# Substitutions in a nanobody against a dockerin domain-containing protein

The target was a dockerin domain-containing protein from unclassified Elusimicrobiota, possibly just one domain of it. Its binding site combined strands bearing hydrophobic and small polar residues with loops carrying several positive charges.

Target sequence: MAMSPANSQKLLSYQITAANSPTSFNAAGLPAALAVSTATGLIAGTPATAGTSSVTISAANSSGTGSAGLSLSVYSACDLNRDWATNVVDVQLQVNQALGVTACTSDLNRDGVCNVIDVQRVVNVGLGGQCLRGP

Starting nanobody sequence: EVQLVESGGGLVQPGGSLRLSCAASGYTSSINAIGWYRQAPGKGREFVAAINSQGGTLYADSVKGRFTISRDNSKNTVYLQMNSLRAEDTAVYYCAADLPTEPDSDYWGQGTQVTVSS

The two are predicted to dock like this:
């Protein structure tokens, strides 16, 4: 079982569901910056680092506990083609968005436009820096 | 497209209360969850609380028991009730939306200032 893909430093949410009217929930193996509400089953937070995590989700009632594996994939926001690397391909994809060749979907500084600032952030990762999001 | 607008910030004494609002507009049926974040000067943005479309809630430990997140489905508005405010709660508060059908999108409001000062 897998969650929808997520980007780092963005709100991620997932609701644990189970049959038989569960009264409590848990999630083991969550990456840092994600937490679970044992009362409601909401998993949420802002994942900090890219990577995959194997999470064991569970739900319990008075009769017992059911559990399942959950695969969480978190991509860097600067990894535009989601191949687990940030390199010249990602720079080109970001440039295409800045020039209006493709739709603006990677607005890294959150100013509502894709422009050279966003391209520079992707380039910086290729040079060994961190993928910066936000103003 | 989704737009988020925060309101309700202001100046309050320690121990006081404020209620923040996050009004959502646009394609709001696609929103899975709304989260509140805060950012103090010189600090990173910190998760505060989230609520999803099914009424599930989650709170950061630093605010649990003092803050309550709720929603008004008829107005597409999420509230953050902040009680027993402390100086360390001083920050710009932002709301953010999770739209799982748009995983590359990153919707945030403009922020509202909360200042707790004697």
């Amino acid at each position: 079982m897998a969650m929808s893909p997520a980007n780092s430093q963005k709100l991620l949410s997932y609701q644990i569901t189970a049959a038989n009217s569960p009264t409590s929930f848990n999630a083991a193996g969550l990456p840092a910056a994600l937490a679970v509400s044992t009362a409601t089953g909401l998993i949420a937070g802002t994942p900090a680092t890219a990577g995959t995590s194997s999470v064991t989700i569970s739900a319990a009632n008075s009769s017992g506990t059911g559990s399942a594996g959950l695969s969480l994939s978190v991509y860097s926001a600067c990894d535009l083609n989601r191949d687990w690397a940030t390199n010249v391909v990602d720079v080109q994809l970001q440039v295409n968005q800045a020039l209006g060749v493709t739709a603006c979907t990677s607005d890294l500084n959150r100013d509502g436009v894709c422009n050279v600032i966003d391209v520079q952030r992707v380039v910086n990762v290729g040079l060994g820096g961190q993928c910066l999001r936000g103003p | 497209e989704v737009q988020l607008v925060e309101s309700g910030g202001g100046l309050v004494q320690p121990g006081g209360s404020l209620r923040l609002s996050c009004a959502a507009s646009g394609y709001t049926s696609s929103i899975n969850a709304i989260g509140w974040y805060r950012q103090a000067p010189g600090k990173g943005r910190e998760f505060v609380a989230a609520i999803n479309s099914q009424g599930g809630t989650l709170y950061a430990d630093s605010v649990k028991g003092r803050f309550t997140i709720s929603r008004d489905n008829s107005k597409n508005t999420v509230y953050l009730q902040m009680n027993s405010l402390r100086a360390e709660d001083t920050a710009v508060y932002y709301c953010a939306a999770d739209l799982p059908t748009e995983p590359d999108s990153d919707y945030w409001g403009q922020g509202t200032q909360v200042t707790v000062s004697s």

All structures and binding effects described here were computed rather than measured. Residues are numbered sequentially along each chain, not by an antibody scheme.

Initially, the binder's second complementarity-determining loop (CDR2) lay against the strands around target L42, while CDR3 reached target K10, S13, R110 and R133. Each design was made from the baseline, the best sequence up to that point.

## Design 1: D104N and S105T

Applied to the starting baseline, D104N and S105T were predicted to be roughly binding-neutral. Binder N104 kept the hydrogen bond to target N7 but, being uncharged, lost the salt bridge to target R82. Binder residue 105 still bonded to target K10 through its backbone. The salt bridge therefore seemed dispensable, and the baseline stood.

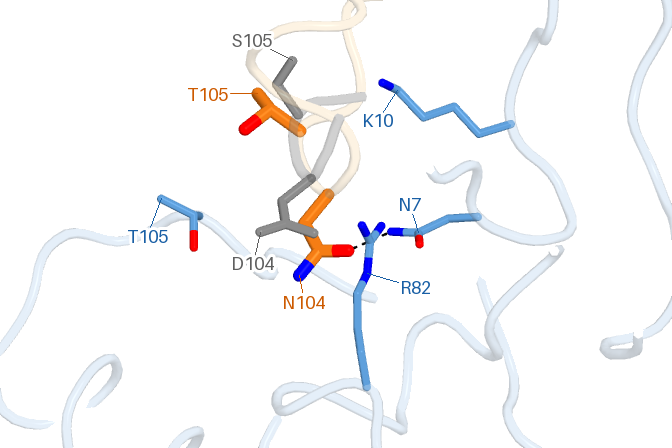
D104N and S105T beside target N7, K10, R82 and T105, with old side chains gray, new ones orange and target residues blue. In every panel, a dashed line is a polar contact in that particular model; a bond that most other predictions lack is treated as absent in the text.

## Design 2: Q54N, A97L and D106S

Q54N, A97L and D106S left the binder's predicted hold on the target far looser. No reliable complex emerged, so only the old contacts offered clues. Binder Q54 and A97 had merely grazed the target, whereas D106 had formed salt bridges with target R110 and R133. Losing that charge was a plausible cause, as was added bulk at binder position 97.

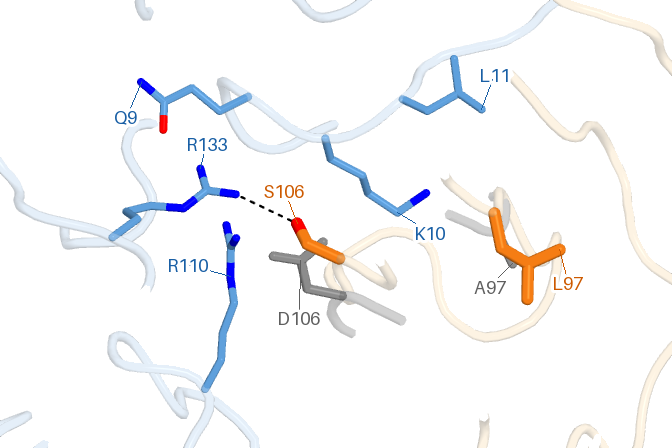
D106S and A97L with target K10, L11, R110 and R133.

## Design 3: G56S, P103S and D104N

G56S, P103S and D104N merited a look, because they improved predicted binding. Binder S56 added a hydrogen bond to target Q15 and packing against target T40 and L42. Binder S103, N104 and S105 all bonded to the backbone of target T105, and N104 also engaged target A77, S106 and R133.

D104N had made none of these new contacts in design 1, so removing the rigid proline may have let the loop settle differently. All three substitutions entered the baseline.

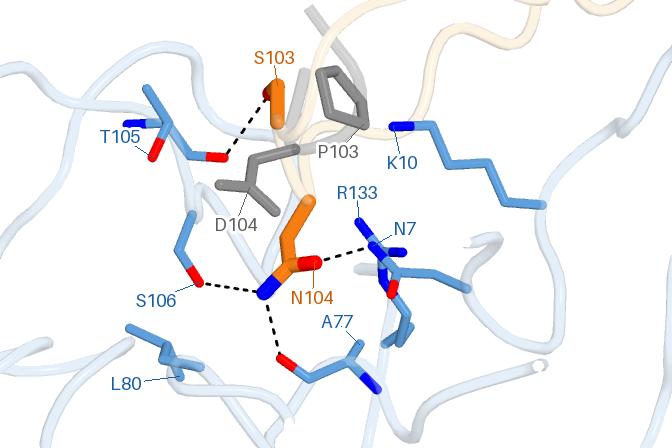
D104N and P103S with target N7, K10, A77, T105, S106 and R133.

## Design 4: L58D and S103T

Here L58D and S103T sharply lowered predicted binding, and the binder could not be placed with confidence. Its L58 had rested on a largely hydrophobic patch formed by target A35, V36, S37, L42 and A44. Burying a charged aspartate there would probably be costly, although S103T may have contributed.

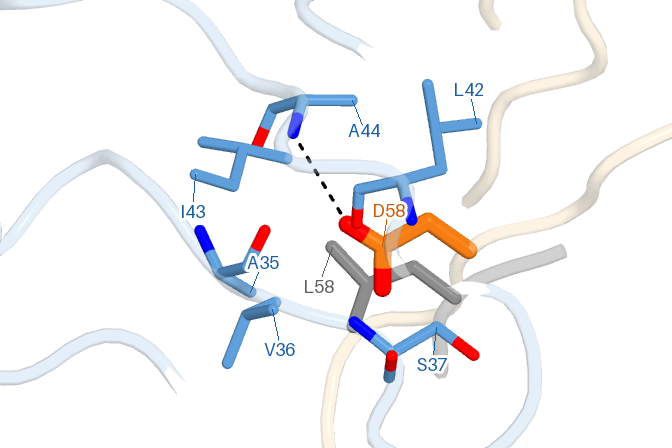
L58D with target A35, V36, S37, L42 and A44.

## Design 5: I34G, L58N and N104Q

When it came to I34G, L58N and N104Q, predicted binding got much worse, again without a dependable structure. Each binder substitution had a possible cost. Asparagine replaced a hydrophobic contact with a polar group, the longer glutamine might not fit the hydrogen bonds of N104, and glycine could have destabilized the nanobody's fold.

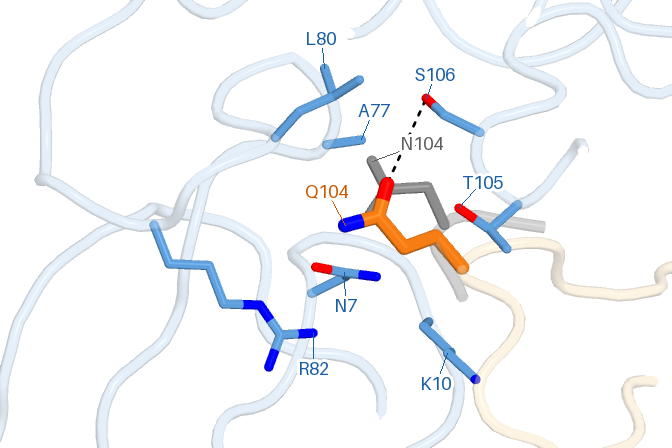
N104Q with target N7, A77, T105 and S106.

## Design 6: I34L and D98Y

Applied to the baseline, I34L and D98Y were predicted to disfavor binding. Binder D98 had hydrogen-bonded to both the side chain and backbone of target S13. Tyrosine lay against target L11, L12 and S13 but made neither bond, and binder L34 had no consistent contact. New bonds from binder T101 to target P5 and R82 apparently did not compensate.

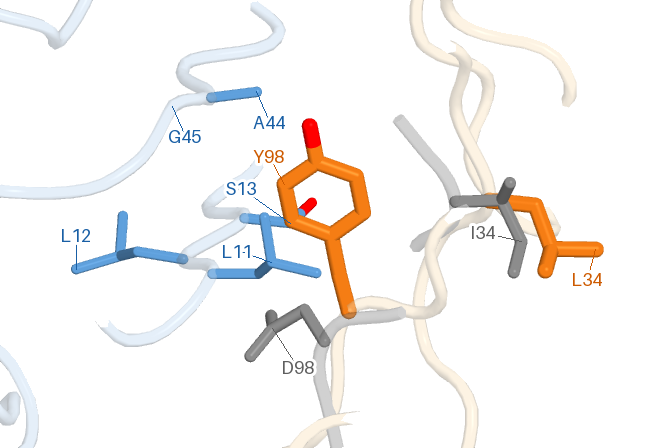
D98Y and I34L with target L11, L12 and S13.

## Design 7: A97Y, N104H and S105E

A97Y, N104H and S105E left the modelled hold looser than the baseline's. Binder H104 kept none of the asparagine's network, and binder E105 and S103 lacked the earlier bonds to target K10 and T105. Binder Y97 still only brushed target L11. The larger side chains seemed to have dislodged this stretch of CDR3.

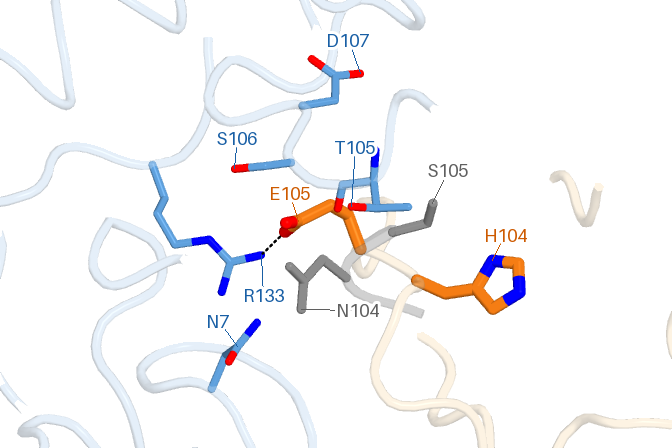
N104H and S105E with target N7, T105, S106 and R133, the old binder laid onto the new pose.

## Design 8: S56A and A97R

S56A and A97R deserved attention, because they greatly impaired predicted binding. Without its hydroxyl, binder residue 56 lost the bond to target Q15, while binder R97 gained no real contact. Binder N32 also lost its bond to target S13. These modest changes did not fully explain so large a drop.

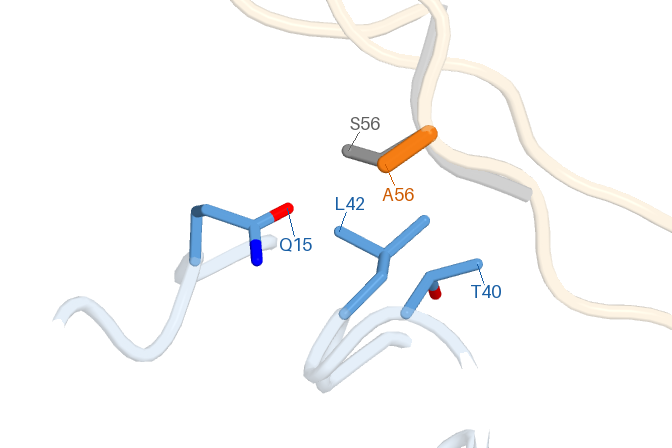
S56A with target Q15, T40 and L42.

## Design 9: S105P and D106E

Here S105P and D106E lowered computed binding. Binder E106 preserved the salt bridges to target R110 and R133, though not the packing against target K10. Binder P105 lost the backbone bonds to target K10 and T105. Proline restricts the backbone and has no amide hydrogen to donate, making it the likelier cause.

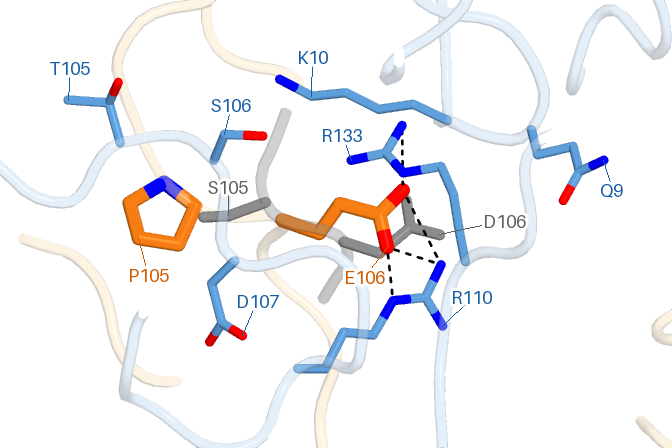
D106E and S105P with target K10, T105, R110 and R133.

## Design 10: L58I and A97I

With L58I and A97I, predicted binding got worse. Binder I58 stayed on the hydrophobic patch but no longer reached target A44, which binder F47 now touched. Binder I97 added no firm contact, and binder D106 lost its salt bridge to target R133. Either the altered branching at position 58 or the bulk at 97 could have shifted the fit.

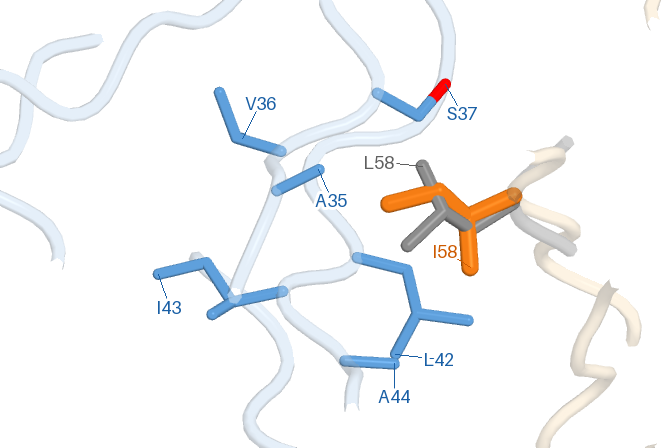
L58I with target A35, V36, S37, L42 and A44.

## Design 11: T57K and D106N

Applied to the baseline, T57K and D106N strongly disfavored binding in the prediction. Binder K57 lost a backbone bond to target S37. Binder N106 still lay against target R110 but formed no salt bridges. Because asparagine resembles aspartate in shape, this suggested that the charge mattered, though its effect was not isolated.

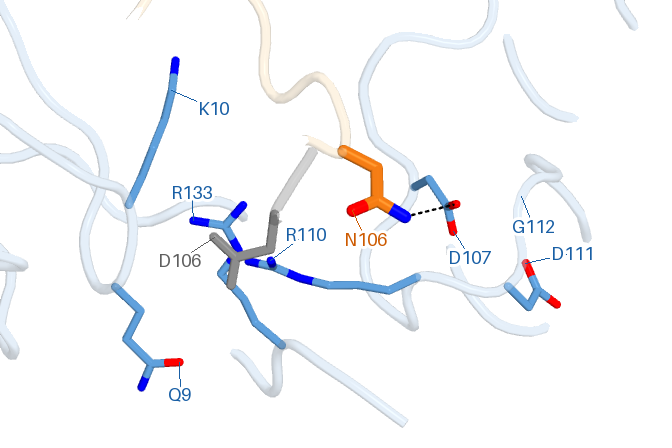
D106N with target K10, R110 and R133.

## Design 12: S56G, S103E and N104D

S56G, S103E and N104D left the expected hold looser, largely undoing design 3. Binder G56 could not bond to target Q15, and CDR3 lost its bonds to target A77, T105 and S106. Binder D104 regained the salt bridge with target R82, apparently a poor exchange for the neutral hydrogen bonds.

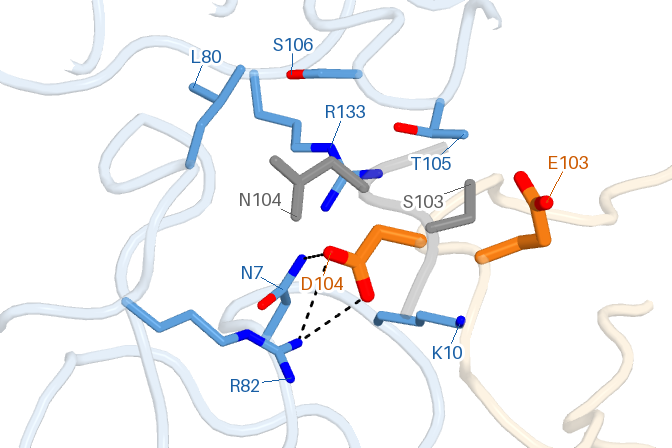
N104D and S103E with target N7, K10, R82 and T105.

## Design 13: P100A and S105T

P100A and S105T were of interest, because they improved predicted binding. Binder T105 kept its backbone pairing with target T105 and added hydrogen bonds to the backbone of target T105 and D107, while giving up the bond to target K10. The bond from binder N32 to target S13 also vanished, as did packing between binder S56 and target T40.

Binder position 100 made no lasting contact before or after, but alanine may have relaxed the loop. S105T had brought no predicted gain in design 1, so its surroundings probably mattered. Both substitutions joined the baseline.

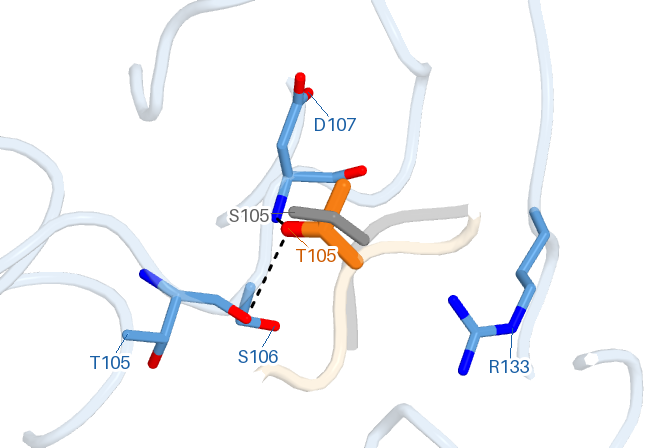
Binder S105T with target T105, S106, D107 and R133.

## Design 14: N32S and A33L

Here N32S and A33L lowered predicted binding. Binder residue 32 remained marginal, while binder L33 gained packing against target L11, S13, L42 and A44. However, binder D98 lost its bonds to target S13 and instead formed a salt bridge with target K10. The leucine may have crowded it away from the strand.

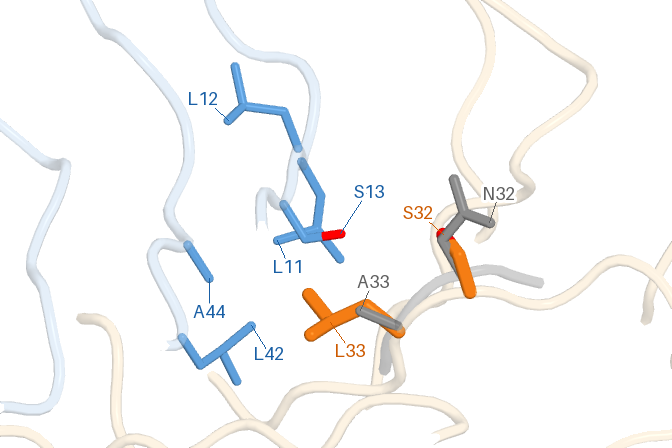
A33L and N32S with target L11, S13, L42 and A44.

## Design 15: S56R and T105D

As for binder S56R and T105D, modelled binding got worse. Binder R56 touched target Q15 and T40 without serine's hydrogen bond. Binder D105 kept a bond to the backbone of target D107 but lost those to target T105, and binder Y37 lost its bond to target T46. Small hydroxyl-bearing residues seemed better suited to this pair of positions.

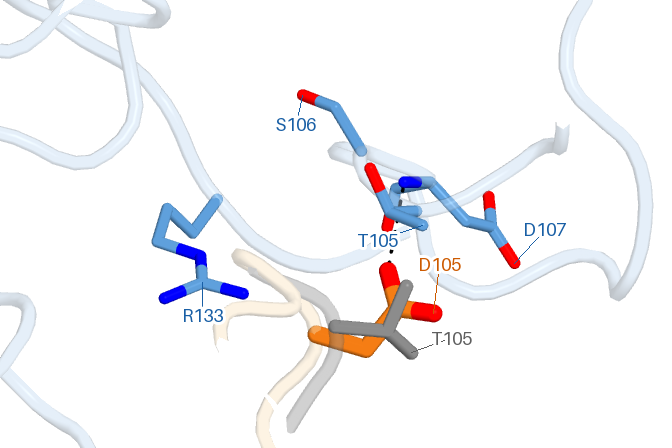
Binder T105D with target T105, S106, D107 and R133.

## What the target wants from a binder

Design 13 was the best overall, carrying G56S, P100A, P103S, D104N and S105T. It was predicted to bind better than the start, with moderate confidence in its interface.

Final sequence: EVQLVESGGGLVQPGGSLRLSCAASGYTSSINAIGWYRQAPGKGREFVAAINSQGSTLYADSVKGRFTISRDNSKNTVYLQMNSLRAEDTAVYYCAADLATESNTDYWGQGTQVTVSS

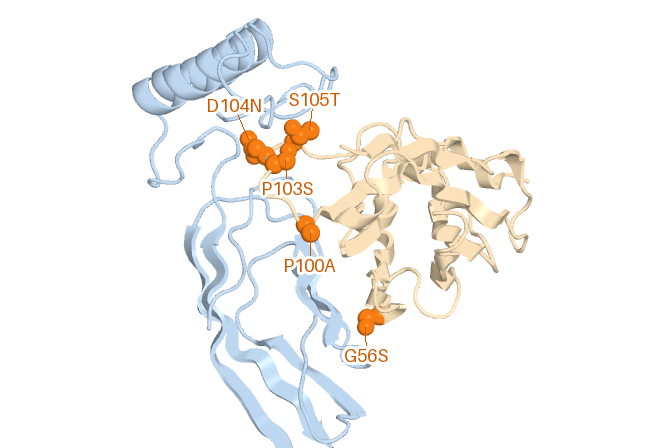
The final complex, with the target pale blue, the binder pale orange and side chains that differ from the start as orange spheres.

Along the target's strands, the predictions favored binder L58 on the hydrophobic patch, S56 bonding to target Q15, and D98 bonding to target S13. Against the loops, they favored the compact, neutral, polar binder residues S103, N104 and T105, followed by an acidic D106 facing target R110 and R133. Binder Y37, N52 and W108 also supported the interface but were never varied.

The predictions argued against polar residues at binder position 58, loss of charge at 106, proline or acids at 105, and added bulk at 33, 97 or 98. Because substitutions always came in groups, each preference remains an inference.